# Fitting a nanobody to a Mesotoga protease inhibitor

The target is a protease inhibitor I42 family protein from an unclassified Mesotoga. Its binding site spans several strands and a short helix.

Target sequence: MNTLSVGEIATMELQENGSTGYIWDVKITNPNVVSLIYEGSIFERKFLDDSALVGAPYNVQWVFEAQQPGETVVIFSLRRPWESVHPIQTFAINIAVE

Starting nanobody: QVQLQESGGGSVQPGGSLTLSCAASGYGYIEIYMGWFRQAPGKENEGVAAINLFIGRITYADSVKGRFTISRDNAKDTVYLRMNSLKPEDTAIYYCASEVVPIGSSQPQIYWGQGTQVTVSS

The two are predicted to dock like this:
């Protein structure tokens, strides 16, 4: 259990590889408790383009802000958005806000 | 509203050194990344160095690894780019950039400085 006070920030970073089509889908079970305030990889992608490495993985970062006291789960699912199949990888974080 | 102020540009001979700085000012935002991009005449804008402000990860373009060092002053919202062993190929306008999220928003934004000229020539 990860514990935050209201207003505190938590971050997560995971890799994606654009050449495979798999991306992380993120779900917050109680979005009134914790909100997603940033998802991005702009600087990471810019440096990959300059390196001429086709299909190389890059990091995506998520930033969450604790909004209200309570508990929530943040679920990350690695999937291709166009496929109606189970994710190939799933990861969950439990967050308690005080 | 974020404002970025670059300084430290100038002219040096090959092999010389310069240190650029970029001070961010304003309030009401959460900073995610700060870094440097450059644009040489006739070339596309390219990333030079960046630092992730939450986890501290530093990224360099391959062309500058081992010669340039990015760092951050924890107290001042300021990042530095120490440029050593400068080459004529490093001549460019250097732009500070910051990726931020305004407080109360879900939309990241990039702010750019006005740029500072670095010229490396004999």
């Amino acid at each position: 259990m990860n514990t935050l006070s209201v207003g505190e920030i938590a971050t997560m970073e995971l890799q994606e590889n654009g050449s495979t089509g798999y991306i992380w889908d993120v779900k917050i079970t109680n979005p009134n408790v914790v909100s997603l305030i940033y998802e991005g990889s702009i600087f990471e992608r810019k440096f990959l383009d300059d390196s001429a490495l086709v299909g190389a993985p890059y990091n995506v970062q998520w930033v969450f802000e604790a909004q209200q006291p309570g508990e929530t789960v943040v679920i990350f699912s690695l999937r291709r958005p166009w496929e109606s199949v189970h994710p190939i990888q799933t990861f969950a974080i439990n967050i308690a806000v005080e | 509203q974020v404002q970025l102020q670059e300084s430290g540009g100038g002219s040096v001979q090959p092999g010389g050194s310069l240190t650029l700085s970029c001070a961010a000012s304003g309030y009401g935002y959460i900073e995610i990344y700060m870094g440097w991009f450059r644009q040489a005449p006739g070339k596309e804008n390219e990333g030079v160095a960046a630092i992730n402000l939450f986890i501290g990860r530093i990224t360099y373009a391959d062309s500058v690894k081992g010669r340039f060092t990015i760092s951050r002053d924890n107290a001042k919202d300021t990042v530095y780019l120490r440029m050593n062993s400068l080459k004529p190929e490093d001549t460019a306008i250097y732009y500070c950039a910051s990726e931020v999220v305004p407080i109360g928003s879900s939309q990241p934004q990039i702010y750019w400085g006005q740029g500072t000229q670095v010229t490396v020539s004999s």

Every statement about binding is a prediction drawn from a modeled interface, so neither structures nor outcomes are measured. Numbering is sequential along each chain, not an antibody scheme. Swaps are always in the binder, and three-letter names mean target residues unless marked otherwise. Each trial starts from the working design, the best so far.

## Trial 1

What comes of swapping isoleucine 30 to leucine, glycine 35 to asparagine and valine 101 to isoleucine? The first two, in CDR1, graze Ile37 and Phe43 respectively, while the CDR3 valine rests on Ile37 and Tyr38.

Computed binding goes down. No reliable pose emerges, though the larger side chain at 35 may crowd Phe43.

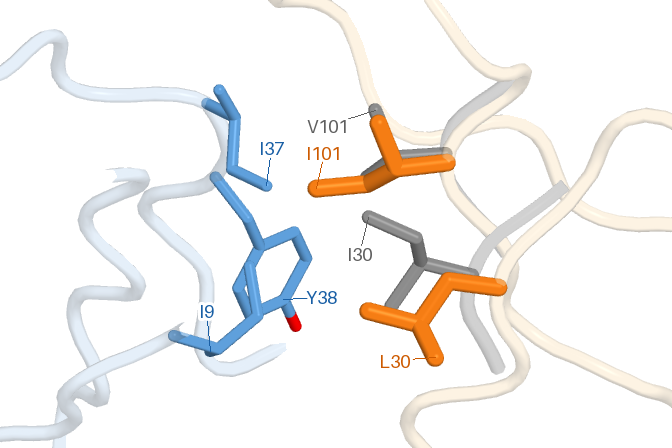
Swaps to isoleucine 101 and leucine 30 are overlaid on the earlier pose, old side chains gray and new orange, with target Ile9, Ile37 and Tyr38 blue. Throughout, dashed lines are the polar contacts of just the one model drawn; the text goes by what most predictions agree on, which may be fewer bonds.

## Trial 2

What about tyrosine 33 to phenylalanine, phenylalanine 54 to leucine, arginine 57 to asparagine and serine 106 to isoleucine? The tyrosine meets Phe43 and Glu44, and the serine skims Leu36 and Ile37. In CDR2, the phenylalanine covers Ile9, Thr11 and Val63, and the arginine forms salt bridges with Glu13 and Glu44.

Predicted binding is weaker, and the new contacts are uncertain. Removing the positive charge between two glutamates is a plausible cost.

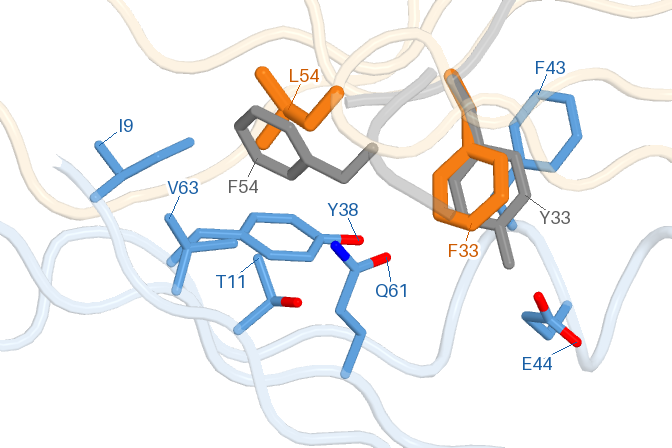
Swaps to leucine 54 and phenylalanine 33 appear with Ile9, Phe43 and Glu44.

## Trial 3

How do tyrosine 33 to arginine, methionine 34 to valine and glutamate 99 to tyrosine fare? All three originals touch Phe43, the methionine only faintly, and the CDR3 glutamate hydrogen-bonds to Tyr38.

They lower computed binding and leave the pose unresolved. Arginine's charge may be hard to bury beside Phe43.

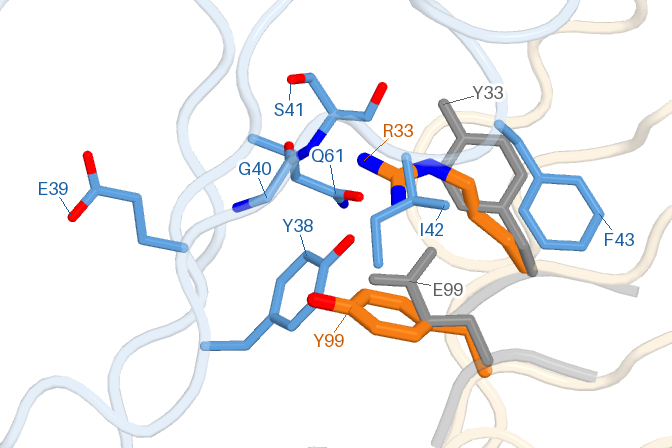
Swaps to tyrosine 99 and arginine 33 are overlaid on the earlier pose near Tyr38 and Phe43.

## Trial 4

What follows from isoleucine 32 to methionine, glutamate 99 to isoleucine and valine 101 to tyrosine? Each original lies against Tyr38.

Predicted binding weakens. Reshaping so much around one ring may spoil the fit, but no dependable pose confirms this.

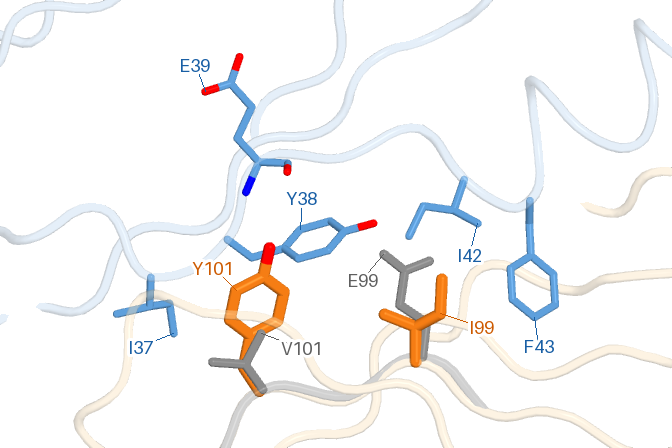
Swaps to isoleucine 99 and tyrosine 101 are overlaid on the earlier pose near Ile37 and Tyr38.

## Trial 5

Do glycine 35 to alanine, serine 105 to valine and serine 106 to glycine help? The glycine brushes Phe43, and both serines brush Ile37.

No, computed binding goes down. These faint contacts do not explain why, and the new pose is uncertain.

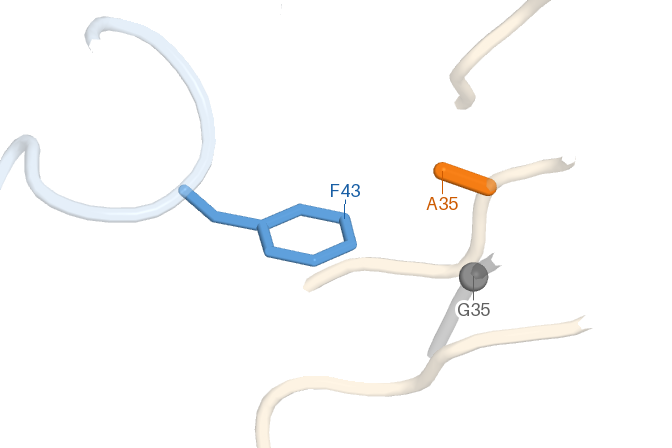
The swap to alanine 35 appears with Phe43.

## Trial 6

What happens with alanine 50 to serine, arginine 57 to alanine and isoleucine 110 to leucine? The original alanine nestles against Phe43 and Phe47, the arginine pairs with Glu13 and Glu44, and the isoleucine meets Ile42.

Predicted binding is weaker, with no clear pose. Alanine cannot form salt bridges, and a hydroxyl at 50 may suit the aromatic patch poorly.

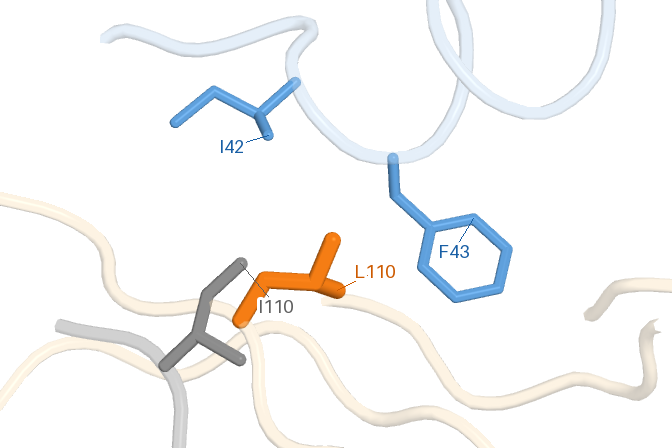
The swap to leucine 110 appears with Ile42 and Phe43.

## Trial 7

How about phenylalanine 54 to tryptophan, alanine 97 to valine, valine 101 to leucine and proline 108 to valine? Position 54 covers the Ile9 patch, 97 touches Phe43, and the others contact Tyr38.

Computed binding drops. The new contacts are unclear, but the added bulk may not fit.

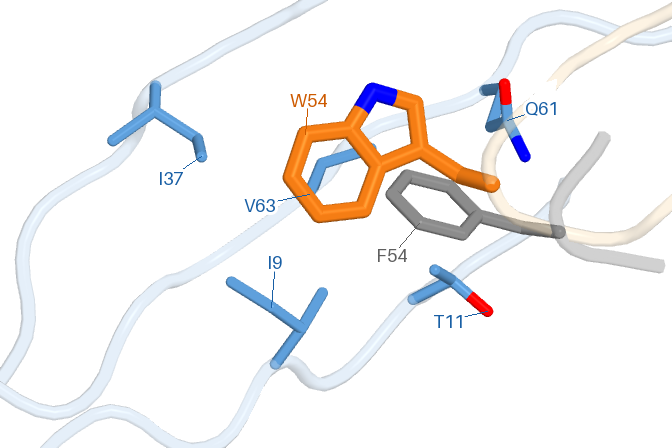
The swap to tryptophan 54 appears with Ile9, Thr11 and Val63.

## Trial 8

What do glutamate 31 to threonine, tyrosine 33 to isoleucine and phenylalanine 54 to leucine do? The glutamate has no lasting partner, the tyrosine touches Phe43 and hydrogen-bonds to Glu44, and the phenylalanine covers Ile9, Thr11 and Val63.

Computed binding goes up, and this becomes the working design. Isoleucine 33 keeps Phe43 without the hydrogen bond, and leucine 54 keeps Ile9. Binder Phe37 gains Phe47 and binder Ile55 gains Glu13, while binder Gly47 loses a backbone hydrogen bond to Asp50. Smaller hydrophobic side chains may let their neighbors settle closer. Leucine 54 also appears in trial 2, so it is no guarantee alone.

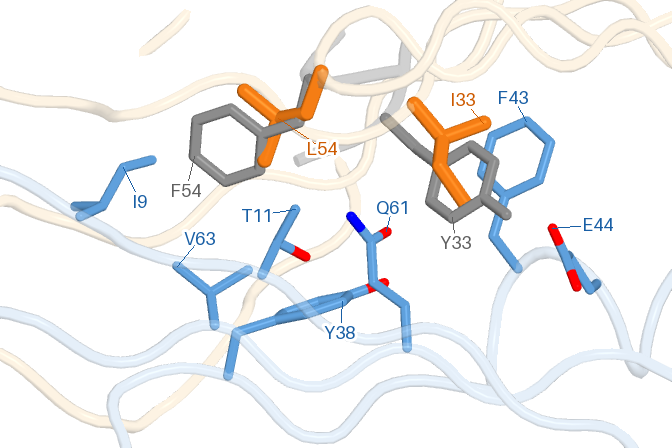
Swaps to leucine 54 and isoleucine 33 appear with Ile9, Phe43 and Glu44.

## Trial 9

Where do isoleucine 32 to serine, alanine 50 to asparagine, arginine 57 to histidine and alanine 97 to tyrosine lead? The isoleucine touches Tyr38, both alanines touch Phe43, and the arginine bridges Glu13 and Glu44.

Predicted binding is far weaker, without a trustworthy pose. Crowding at the alanine sites may compound the loss of charge pairing.

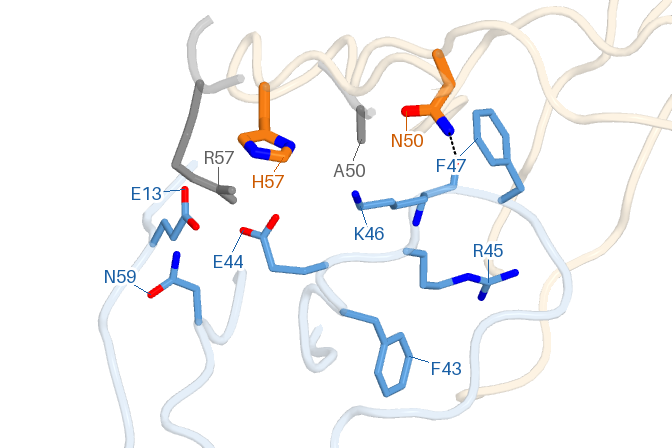
Swaps to histidine 57 and asparagine 50 appear with Glu13, Phe43, Glu44 and Phe47.

## Trial 10

Do alanine 50 to glycine, serine 105 to alanine and serine 106 to threonine matter? Position 50 contacts Phe43 and Phe47, and the serines lie by Ile37.

Yes, computed binding goes down. The pose is uncertain, but glycine lacks the methyl group that probably fills space against those rings.

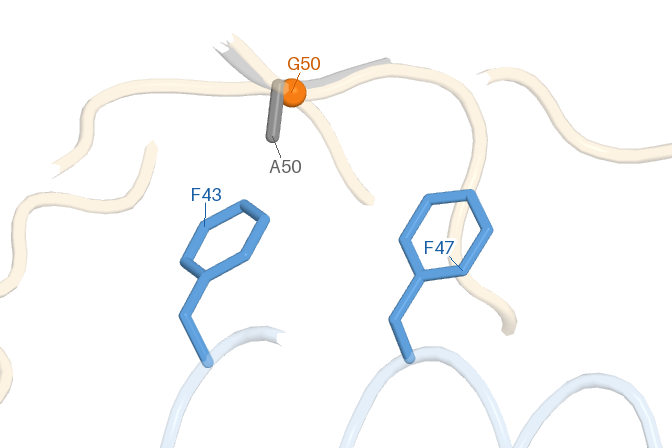
The swap to glycine 50 appears with Phe43 and Phe47.

## Trial 11

What results from glutamate 99 to leucine, serine 105 to threonine, serine 106 to lysine and proline 108 to serine? The glutamate touches Tyr38, Ile42 and Phe43, the serines border Ile37, and the proline meets Tyr38.

The result is weaker predicted binding and no settled pose. Losing the glutamate's hydrogen bond to Tyr38 may go uncompensated in this combination.

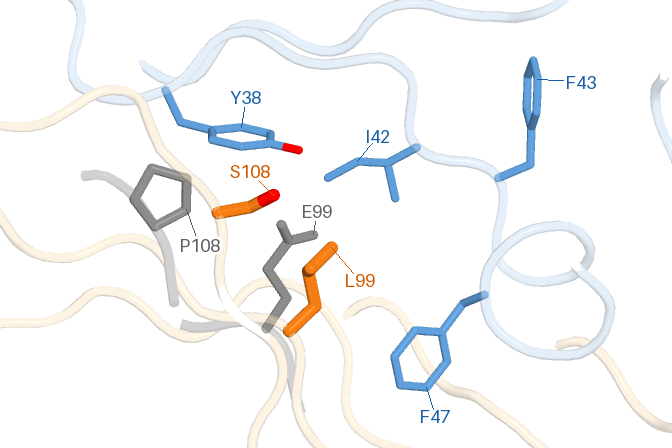
Swaps to leucine 99 and serine 108 appear with Tyr38, Ile42 and Phe43.

## Trial 12

What of isoleucine 33 to leucine, threonine 59 to valine, glutamate 99 to phenylalanine and glutamine 107 to phenylalanine? Positions 33 and 99 press on Phe43, while 59 grazes Phe47 and 107 grazes Ile37.

Computed binding falls. Without a reliable pose, the cause stays open.

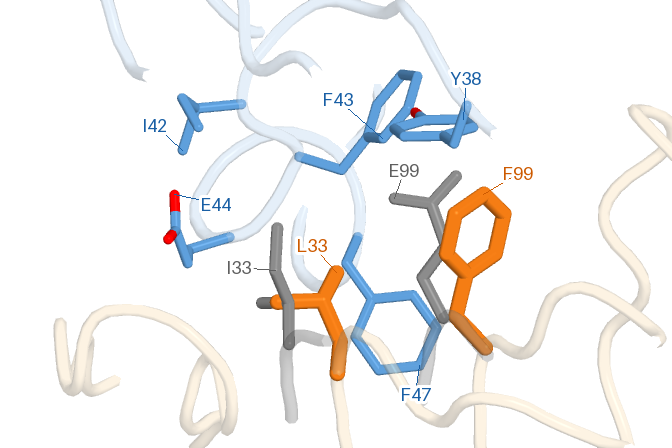
Swaps to phenylalanine 99 and leucine 33 appear with Tyr38 and Phe43.

## Trial 13

How do isoleucine 30 to leucine, leucine 53 to methionine and isoleucine 103 to arginine fare? Position 30 skims Ile9 and Ile37, and the others lack steady partners.

Predicted binding is stronger, so all three join the working design. Leucine 30 now rests against Ile9 and binder Glu99 gains a hydrogen bond to Ser41, while 53 and 103 remain unengaged. Leucine's different branching may reach Ile9 better, though it does not rescue trial 1.

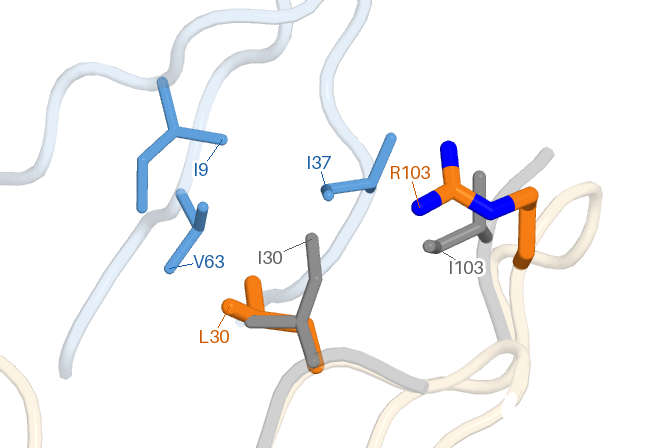
Swaps to leucine 30 and arginine 103 appear with Ile9, Ile37 and Val63.

## Trial 14

Do isoleucine 58 to threonine, proline 102 to asparagine, serine 106 to lysine and proline 108 to serine help? The first two make no lasting contact, while 106 touches Ile37 and 108 touches Tyr38.

Yes, computed binding goes up, and all four are kept. Positions 106 and 108 retain their partners. Binder Arg103 now forms a salt bridge with Glu65 and a hydrogen bond to the Gly7 backbone, although the Ser41 bond disappears. Replacing two rigid prolines may free CDR3 to position that arginine.

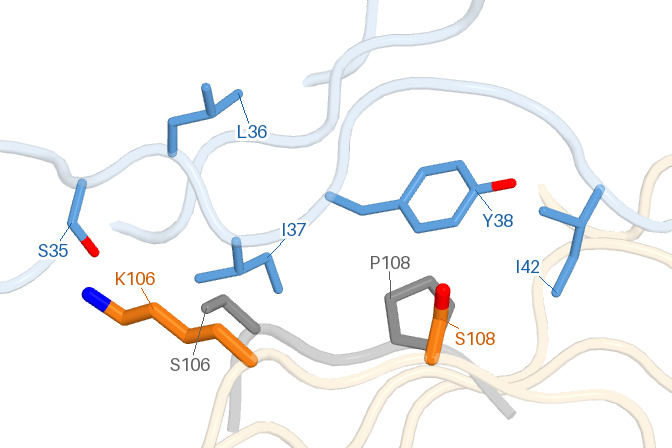
Swaps to lysine 106 and serine 108 appear with Ile37 and Tyr38.

## Trial 15

What happens with leucine 30 to phenylalanine, isoleucine 55 to leucine and arginine 57 to serine? Position 30 touches Ile9, 55 touches Glu13, and 57 holds Glu13, Glu44 and Asn59.

Predicted binding weakens. Phenylalanine 30 moves to Ile37 and Val63, leucine 55 adds Thr11, and serine 57 holds nothing steadily. The lost salt bridges are the likeliest cause, since every trial replacing this arginine loses ground, though none changes it alone.

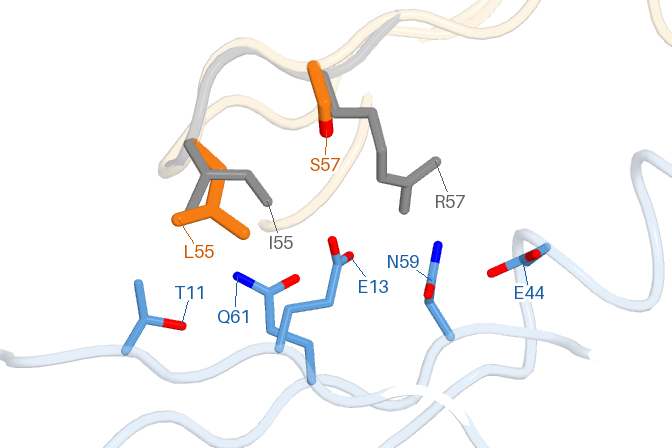
Swaps to leucine 55 and serine 57 appear with Thr11, Glu13 and Glu44.

## Trial 16

What comes of isoleucine 55 to leucine, glutamate 99 to leucine, valine 100 to serine and glutamine 107 to glutamate? Position 55 touches Glu13, and 99 hydrogen-bonds to Tyr38 and the backbone of Ile42 and Phe43. The others have no steady contact.

Computed binding goes up, and the swaps are kept. The pose shifts: leucine 55 adds Phe43 and Gln61, while leucine 99 lies against Tyr38 and Phe47. Binder Ile33 gains Phe47, and binder Phe37 and Ala50 trade Phe43 for Leu48. New hydrophobic packing on the helix may repay the lost hydrogen bonds. Each leucine also appears in a losing trial, so their value probably depends on context.

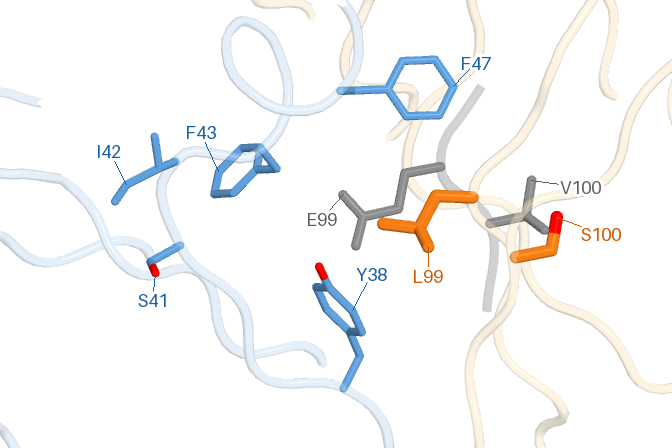
Swaps to leucine 99 and serine 100 appear with Tyr38, Phe43 and Phe47.

## What this target wants

The best design combines trials 8, 13, 14 and 16. Its interface is modeled with confidence, and its predicted binding is far stronger than the starting nanobody's.

Final sequence: QVQLQESGGGSVQPGGSLTLSCAASGYGYLTIIMGWFRQAPGKENEGVAAINMLLGRTTYADSVKGRFTISRDNAKDTVYLRMNSLKPEDTAIYYCASLSVNRGSKESQIYWGQGTQVTVSS

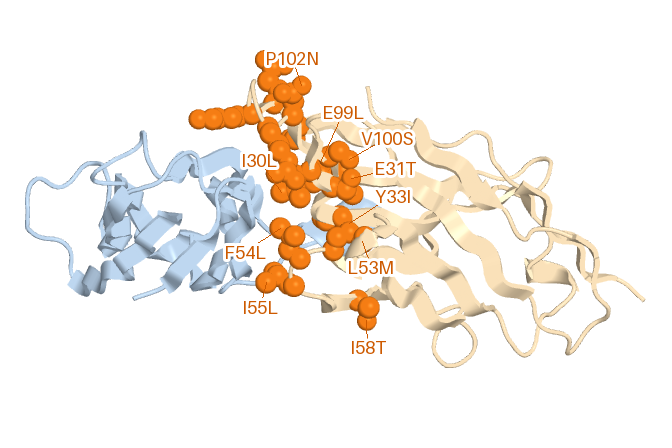
The final complex shows the target in pale blue and the binder in pale orange, with changed side chains as orange spheres.

The predictions favor a hydrophobic surface against the helix's Phe43, Phe47 and Leu48, supplied by binder Ile33, Phe37, Leu55, Leu99 and Ile110, with small alanines at 50 and 97. Along the strands, they favor aliphatic side chains at binder positions 30, 32, 54 and 101.

They also favor polar anchors: binder Arg57 between Glu13 and Glu44, binder Arg103 at Glu65, and binder Asn52 hydrogen-bonding to Glu44 and Gln61. No swap is tested alone, but the predictions argue against removing arginine 57, replacing those alanines, or placing aromatic rings at 99.